# Nanobody variants against a bAvd-like protein from Chloroflexota

The target was a bAvd-like domain-containing protein from Chloroflexota, possibly a single domain of it. The site was a largely helical surface with both charged and nonpolar side chains.

Target sequence: MRASSEYIIFPKTHDLVLWLMQTTQHFPRSQRFVMAKRVQDAALDFHDTLIAARKAPAAERERALLRADVALETLRLHLRLCQELHLLTGPQYSHVSALVVEVGKLLGAWRQGKGRRPEVQDHQVTAT

Starting binder, a 112-residue nanobody (VHH): EVQLVESGGGLVQAGGSLRLSCVASGITIEGLFMAWYRQPPGNERDWVATISPLSTVYADSVKGRFTVSRDNAKNTLYLQMNSLEPEDTATYYCWDNRGNIWGQGTLVTVSS

Computed backbone of the complex, before any changes:
């Protein structure tokens, strides 16, 4: 049996949001009310769209998943701007980009099921 | 004072395995974002893997071969490296993302 993408996408999105909330606190003061806030809002909005998709009736789920996809792309583009503005180091951007790609693949698999959760292998966190 | 101390590096033949350890003192690593980085000879430091409160994520070059984990009772972060390749030769560093704290590094040399 394979675990659904829902079991994996939510823990990864939680970690993504938390990492961004923590990391953007170290942005220069001039950027905390501009780029940091934009990134924080985009991350939280994406998380909200995933919750909405999970709770949506089957007839509405395809649209809810599309909204999630748009929100993730918005976040991805803001993160690229952060890297270009040197608000994230190269290694930080490599980490967060890899996580966004993984979340995007899980969301894409969820969307291919047209409102049904796709089969995925179980996730686990070693040592915890 | 926060300290991270890496160990477990050494010389290994291609295809081999090593487990790196990073013992933390001065902080409790449970629930933190911790990462492994590596610096190949003559190159910039690259991100390898991150362990987060609920998940892990890996650089494409190591996915499927490396596993990051932590033992909260020992306050220790691990990197299990399997199927090592010469391109994995580097000094490996443990990192505490929140505190911006690096360890001293441990050298891994993979011979062909």
């Amino acid at each position: 049996m394979r675990a659904s993408s829902e079991y994996i996408i939510f823990p990864k999105t939680h970690d993504l949001v938390l990492w961004l909330m923590q990391t953007t606190q170290h942005f220069p003061r001039s950027q905390r009310f501009v780029m940091a806030k934009r990134v924080q809002d985009a991350a939280l909005d994406f998380h909200d769209t995933l919750i909405a998709a999970r709770k949506a009736p089957a007839a509405e789920r395809e649209r809810a998943l599309l909204r999630a996809d748009v929100a993730l792309e918005t976040l991805r583009l803001h993160l690229r701007l952060c890297q270009e503005l040197h608000l994230l180091t190269g290694p930080q951007y490599s980490h967060v980009s890899a996580l966004v790609v993984e979340v995007g693949k899980l969301l894409g698999a969820w969307r291919q099921g047209k409102g049904r959760r796709p089969e995925v292998q179980d996730h686990q966190v070693t040592a915890t | 004072e926060v300290q991270l101390v890496e160990s477990g590096g050494g010389l290994v033949q291609a295809g081999g395995s090593l487990r790196l350890s990073c013992v933390a003192s001065g902080i409790t690593i449970e629930g933190l974002f911790m990462a492994w980085y590596r610096q190949p000879p003559g190159n910039e430091r690259d991100w390898v893997a991150t362990i987060s409160p609920l998940s892990t994520v890996y650089a494409d070059s190591v996915k499927g071969r490396f596993t990051v984990s932590r033992d909260n009772a020992k306050n220790t972060l691990y990197l299990q490296m399997n199927s090592l390749e010469p391109e994995d030769t580097a000094t490996y560093y443990c990192w505490d993302n929140r505190g911006n704290i690096w360890g001293q590094g441990t050298l891994v040399t993979v011979s062909s």

Numbering runs sequentially along each chain, without an antibody scheme. All structures and outcomes came from computational prediction and may differ from real binding.

Initially, the binder's CDR1 and CDR2 loops covered the target stretch from Pro11 to Gln22, while its framework and CDR2 met a second stretch from Pro91 to Glu102. Each variant was made from, and compared with, the best design so far, termed the current lead.

## The loops facing target residues Pro11 to His26

The first swap was R98I in CDR3, where Arg98 only grazed the target's His26. Its predicted effect on binding was essentially null, and the starting design remained the lead. Ile98 brushed target Gln22 and the binder shifted. Binder Thr50 and Trp95 gained contacts while Trp47 lost some, changes that may have cancelled out.

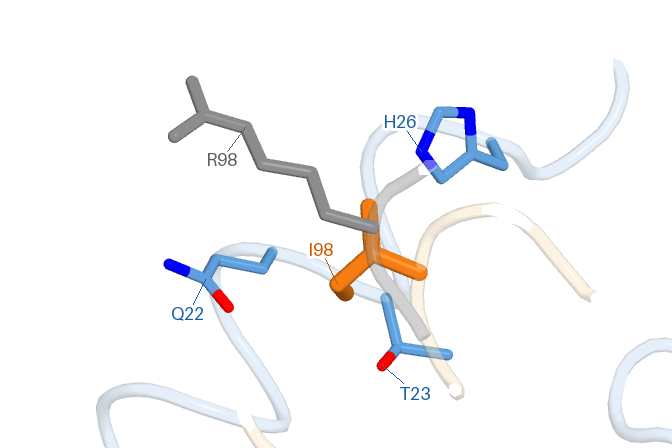
R98I near target Gln22, Thr23 and His26, with the old side chain gray, the new one orange and target residues blue. Dashes in these pictures mark polar contacts in a single prediction; the discussion ignores those that don't recur across predictions.

F33H/S52L altered CDR1 Phe33, which lay against target Asp15, Leu18, Trp19 and Gln22, and CDR2 Ser52, which touched Asp15. Compared with the current lead, it was predicted to reduce affinity sharply. No reliable binding arrangement emerged. A more polar ring at 33 or crowding at 52 could have been responsible.

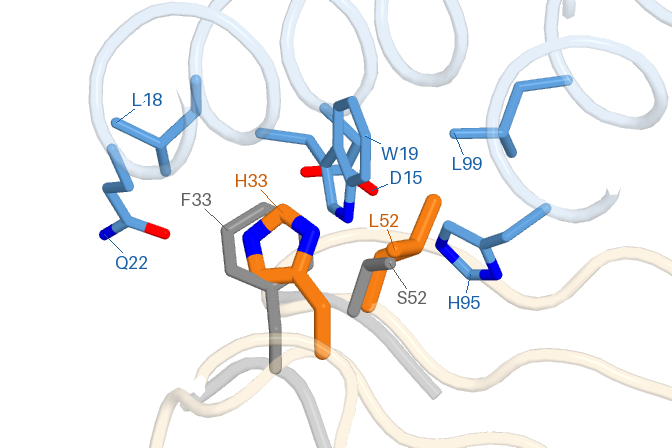
F33H/S52L with target Asp15, Leu18, Trp19 and Gln22.

L54N replaced a CDR2 leucine that rested on target Pro11, His14 and Asp15 and hydrogen-bonded to Asp15 through its backbone. Modelled binding strength seemed lower than for the current lead. Asn54 kept the backbone bond and added a side-chain bond to Asp15, but left Pro11 and His14. The nonpolar contact was apparently worth more than the added hydrogen bond.

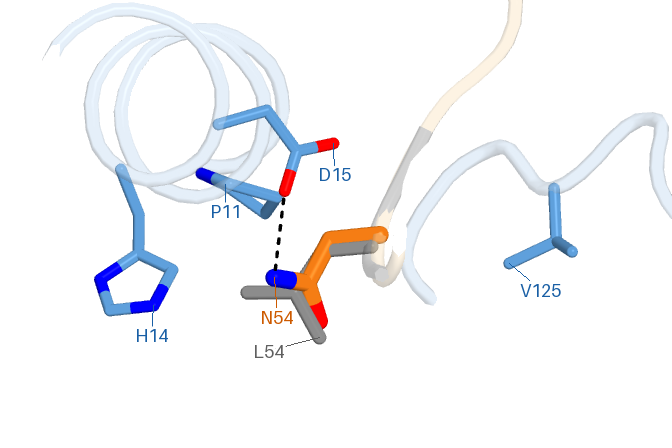
L54N with target Pro11, His14 and Asp15.

L54K exchanged the same leucine for a long, positively charged residue. With this swap, the binder was expected to bind much worse. Lys54 retained His14 and the backbone bond, but lost Pro11 and formed no salt bridge with Asp15. Binder Trp47, Ser55 and Val57 also lost contacts. Both results suggested that position 54 needed a hydrophobic side chain, despite the acid beside it.

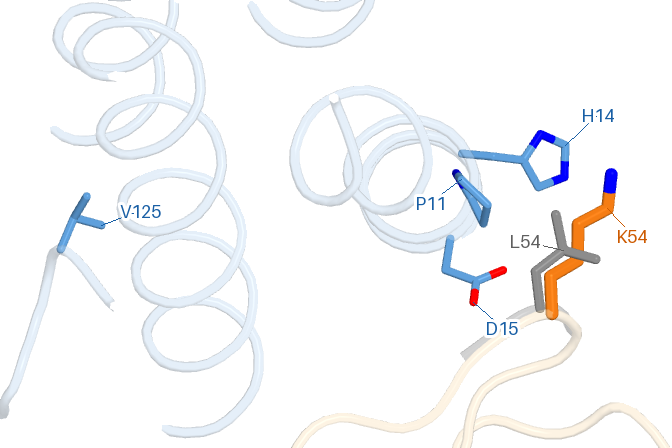
L54K with target Pro11, His14 and Asp15.

E30S/R98Y changed CDR1 Glu30, which had no persistent target contact, and Arg98, at the edge of target His26. The computed effect on binding was unfavorable. Ser30 stayed clear of the target, Tyr98 lay against Gln22, and binder Thr50 gained a hydrogen bond to His95. These contacts did not explain the decline, which could not be assigned to either swap.

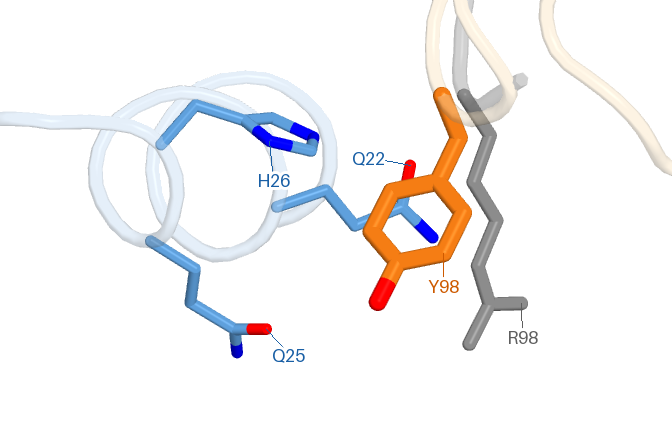
R98Y with target Gln22, Gln25 and His26.

F33S removed the ring that spanned target Asp15, Leu18, Trp19 and Gln22. Relative to the current lead, it was predicted to reduce affinity. Ser33 only skimmed Trp19 and Gln22. Binder Pro53, Asn97 and Arg98 made new contacts, but these apparently could not replace a broad aromatic surface over the target's leucine and tryptophan.

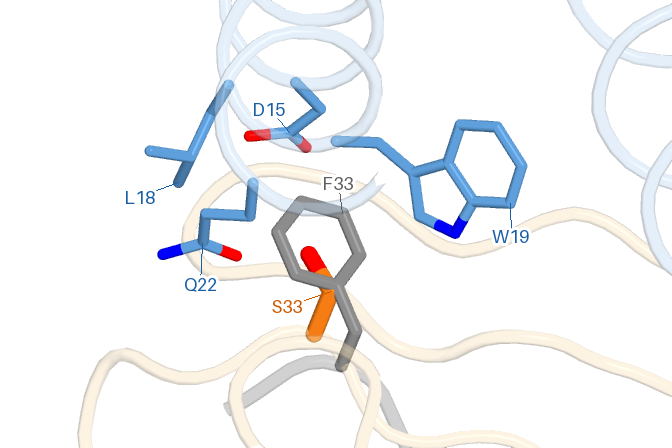
F33S with target Asp15, Leu18, Trp19 and Gln22.

## The surface between target Asp15 and His95

V57F/N97T changed CDR2 Val57, which touched target Ala98, Leu99 and Glu102, and CDR3 Asn97, which lightly contacted Trp19 and Thr23. Predicted binding strength was higher than for the current lead, and this variant took its place. Phe57 gave up Ala98 but reached Lys12 while keeping Leu99 and Glu102. Thr97 hydrogen-bonded to Trp19 and lay against His95. Binder Tyr37, Thr50 and Ser52 gained hydrogen bonds, while Ser55 lost one to Asp15. Each new side chain linked the two target stretches, a plausible benefit, though their contributions were not separated.

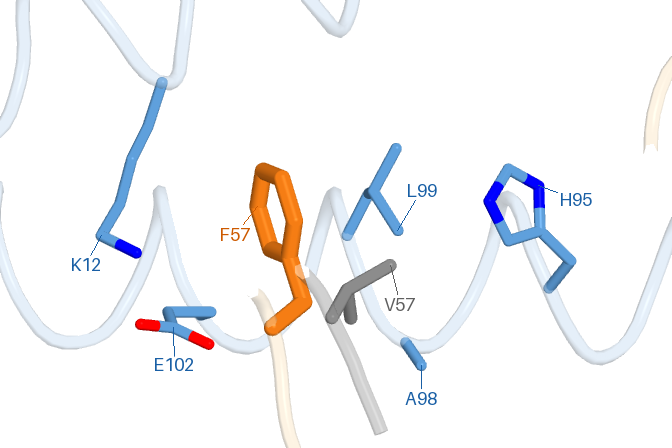
V57F with target Lys12, Ala98, Leu99 and Glu102.

S52H replaced a serine that now both touched and hydrogen-bonded to target Asp15. With histidine there, the binder was expected to bind far worse, and no dependable complex was obtained. The ring probably did not fit so close to the target helix, which would also be consistent with the earlier Leu52 variant.

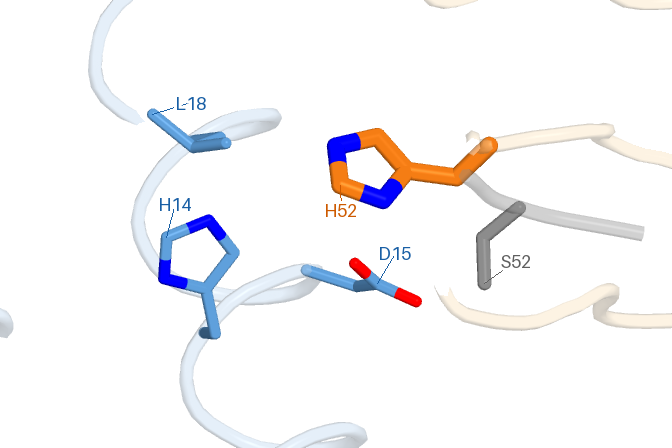
S52H with target His14, Asp15 and Leu18.

S52A removed the hydroxyl through which that serine bonded to Asp15. Its predicted effect on binding was favorable, and it became the current lead. Ala52 still touched Asp15, and binder Ser55 regained its side-chain bond to that residue, although a Ser55 bond to Lys12 and a Pro53 contact with Asp15 disappeared. Small size seemed to matter more than hydrogen bonding at 52, perhaps because Ser55 could satisfy the carboxylate instead.

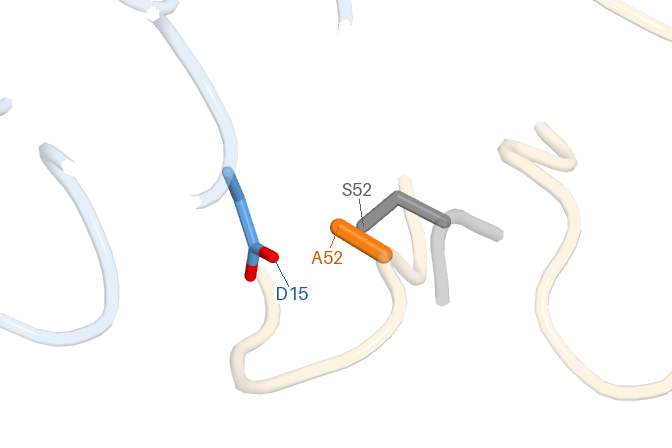
S52A with target Asp15.

F57L/T97G altered Phe57, which contacted target Lys12, Leu99 and Glu102, and Thr97, which engaged Trp19 and His95. Compared with the current lead, it was predicted to lower affinity. Leu57 exchanged Lys12 for Ala98, and Gly97 bonded to Trp19 through its backbone but left His95. Losing either link between the target stretches could have caused the decline.

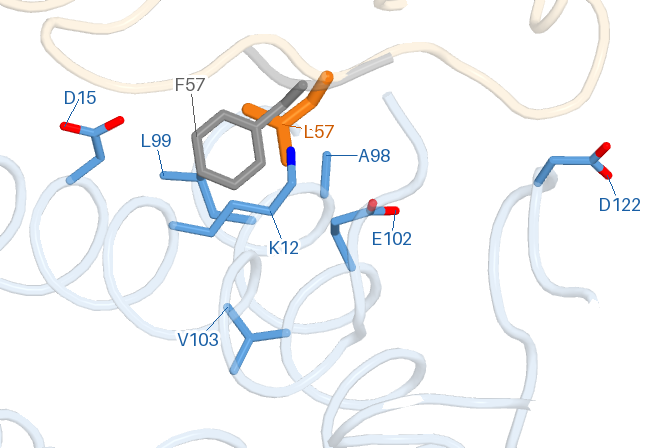
F57L, from F57L/T97G, with target Lys12, Ala98, Leu99 and Glu102.

F33N/F57L replaced both phenylalanines, one over target Asp15, Leu18 and Trp19 and the other against Lys12, Leu99 and Glu102. Modelled binding strength appeared far below that of the current lead. Asn33 touched Trp19 and hydrogen-bonded to His95 but left Asp15 and Leu18, and Leu57 again missed Lys12. The binder shifted, and its framework Tyr37 lost its hold on target Pro91 and Ser94. The two rings may together have held the binder in position.

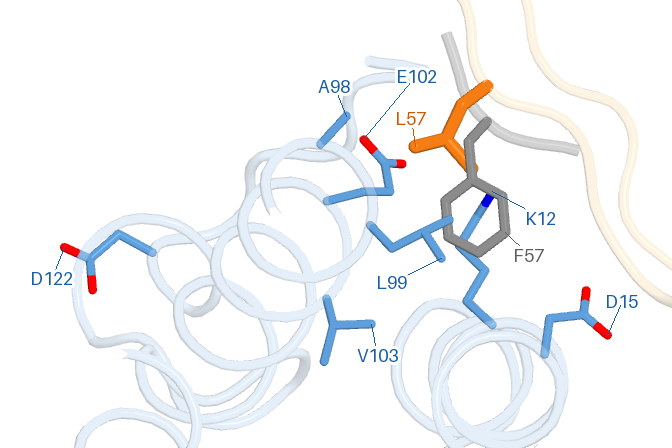
F57L, from F33N/F57L, with target Lys12, Ala98, Leu99 and Glu102.

## The Lys12 side of the site and the CDR3 edge

S55L/F57N changed CDR2 Ser55, which touched target Lys12 and bonded to Asp15 through backbone and side chain, along with Phe57 over Lys12, Leu99 and Glu102. With these swaps, much worse binding was expected, and the binder found no well-defined placement. Leucine lacks the hydroxyl that served Asp15, and asparagine offers little nonpolar surface to Leu99, so either could have contributed.

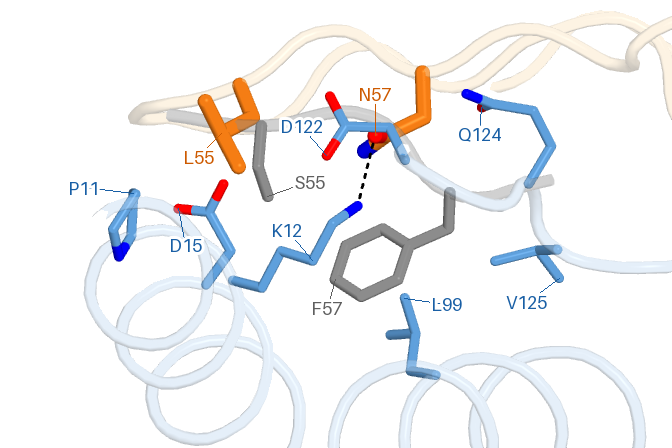
S55L/F57N with target Pro11, Lys12, Asp15 and Leu99.

F57L alone replaced the ring contacting target Lys12, Leu99 and Glu102. Its computed effect on binding was unfavorable. Leu57 touched Ala98, Leu99 and Glu102, as valine had, and both it and binder Ser55 lost Lys12. This suggested that the ring's reach mattered beyond hydrophobicity. It also implied that F33N had deepened the loss in F33N/F57L, whereas the cost of T97G remained unclear.

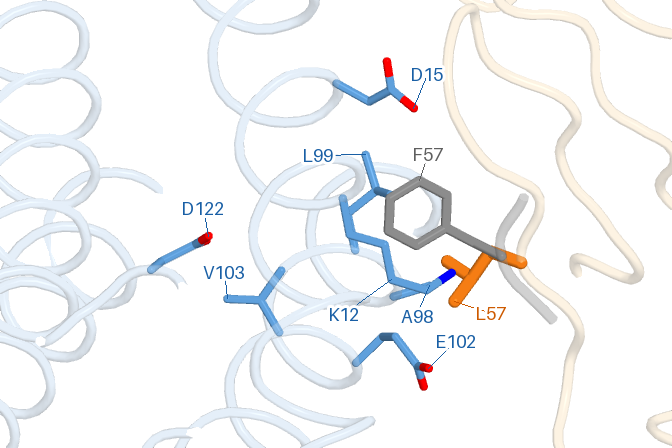
F57L alone with target Lys12, Ala98, Leu99 and Glu102.

S55W/R98T altered Ser55, beside target Lys12 and Asp15, and Arg98, which in this lead touched and hydrogen-bonded to Gln22. Against the current lead, it was predicted to reduce affinity greatly. Trp55 spread over Ile8, Pro11, Lys12 and His123 but had no side-chain bond to Asp15, and binder Thr56 lost its backbone bond to Lys12. Thr98 contacted Trp19 and Gln22, with a backbone bond to His26. Disturbed CDR2 hydrogen bonding may have outweighed the added surface, although neither swap was tested alone.

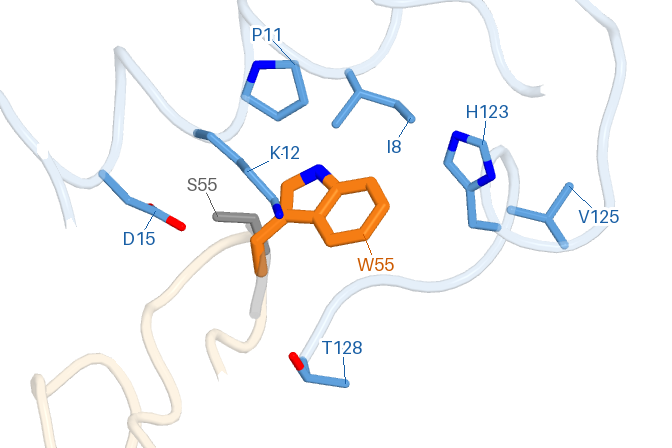
S55W with target Ile8, Pro11, Lys12, Asp15 and His123.

L54P/T97Y replaced Leu54, on target Pro11, His14 and Asp15, and Thr97, against Trp19 and His95. Predicted binding strength fell far below that of the current lead, and no trustworthy complex resulted. Proline lacks a backbone NH and may have broken the bond to Asp15, while tyrosine may have been too large for its space.

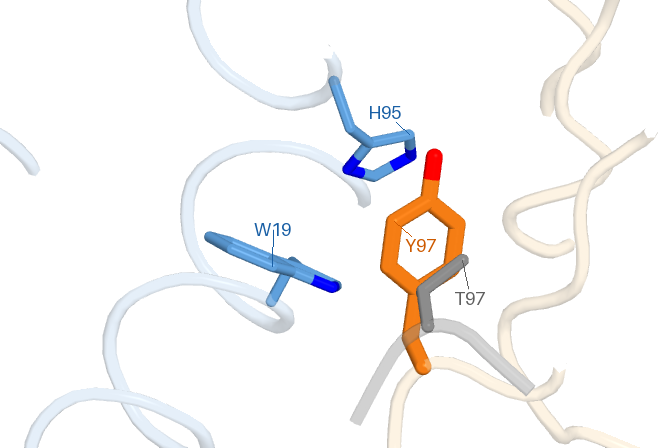
T97Y, with the variant overlaid on the earlier design's pose, beside target Trp19 and His95.

R98I was made again, now replacing an arginine that was hydrogen-bonded to target Gln22. With this swap, the binder was expected to bind better, and the variant became the current lead. Ile98 lay against Trp19 and Gln22, and binder Thr97 gained a backbone bond to Gln92, while Tyr37 lost its bond to Ser94. The same swap had been neutral in the starting design. The intervening changes, perhaps the neighboring Thr97, seemed to have brought isoleucine within reach of the tryptophan ring.

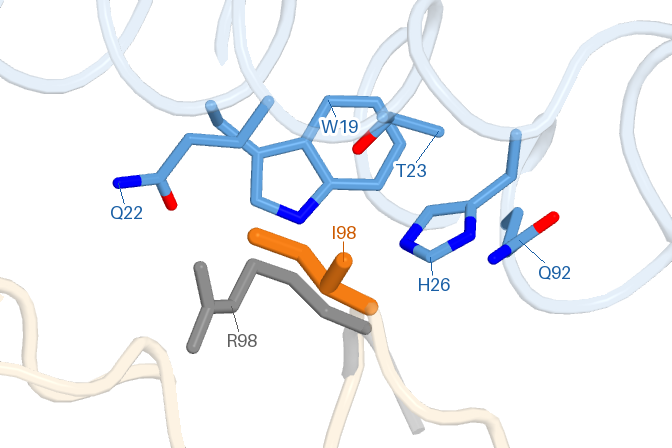
R98I with target Trp19, Gln22 and Gln92.

F57P/T97P changed Phe57, now touching target Lys12, Asp15, Leu99 and Glu102, and Thr97, which engaged Trp19, Gln92 and His95. The predicted effect on binding was strongly unfavorable. Pro57 kept only Leu99. Pro97 still contacted Trp19 and Gln92 but lost His95 and the hydrogen bond to Trp19, and binder Thr56 lost its bond to Lys12. Reduced contact and constrained backbones were both plausible causes.

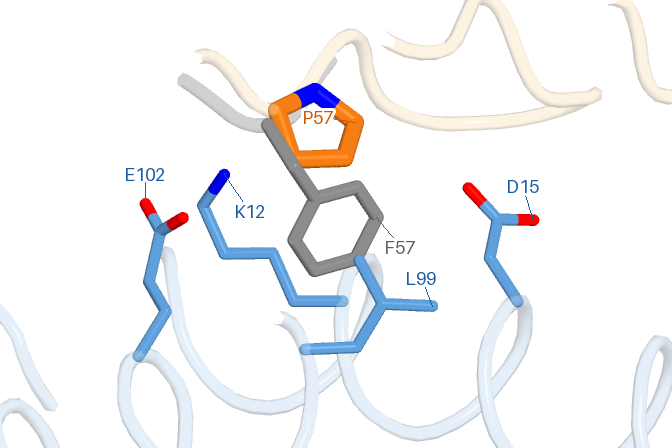
F57P with target Lys12, Asp15, Leu99 and Glu102.

## The interface as a whole

The best design carried S52A/V57F/N97T/R98I. It was predicted to bind far better than the starting nanobody, with a confidently modelled interface.

Final sequence: EVQLVESGGGLVQAGGSLRLSCVASGITIEGLFMAWYRQPPGNERDWVATIAPLSTFYADSVKGRFTVSRDNAKNTLYLQMNSLEPEDTATYYCWDTIGNIWGQGTLVTVSS

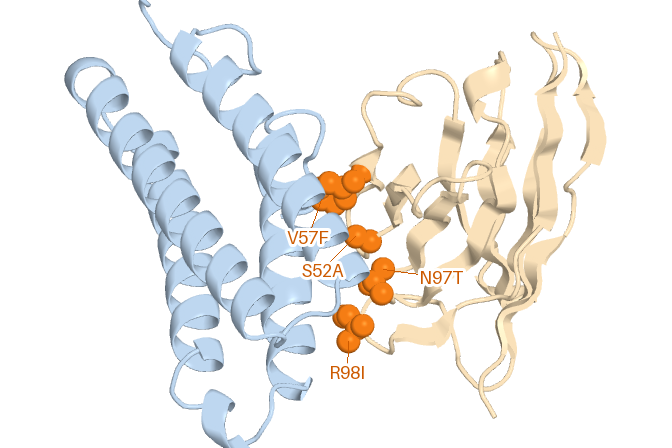
The final complex, with the target pale blue, the binder pale orange and side chains that differ from the start as orange spheres.

The predictions favored a binder that surrounded target Asp15 with a small residue at 52, preferably alanine, a hydrophobic Leu54, and Ser55 as a hydrogen-bond partner. They favored aromatic rings at 33, over target Leu18 and Trp19, and at 57, reaching from Lys12 to Leu99 and Glu102. In CDR3, the preferred combination was a compact, polar Thr97 bonded to Trp19 and a nonpolar Ile98 against the same ring, though Thr97 was never assessed alone.

Binder Tyr37, Trp47, Thr50, Trp95 and Trp102 covered the target's Pro91 to Ala98 stretch, and Asp60 formed a salt bridge with Lys105, but none was varied. The predictions argued against bulk at 52, polar or charged residues at 54, and loss of the ring at 33 or 57. Large residues at 55 or 97 and prolines at 54, 57 or 97 also appeared best avoided, although that evidence came only from paired swaps.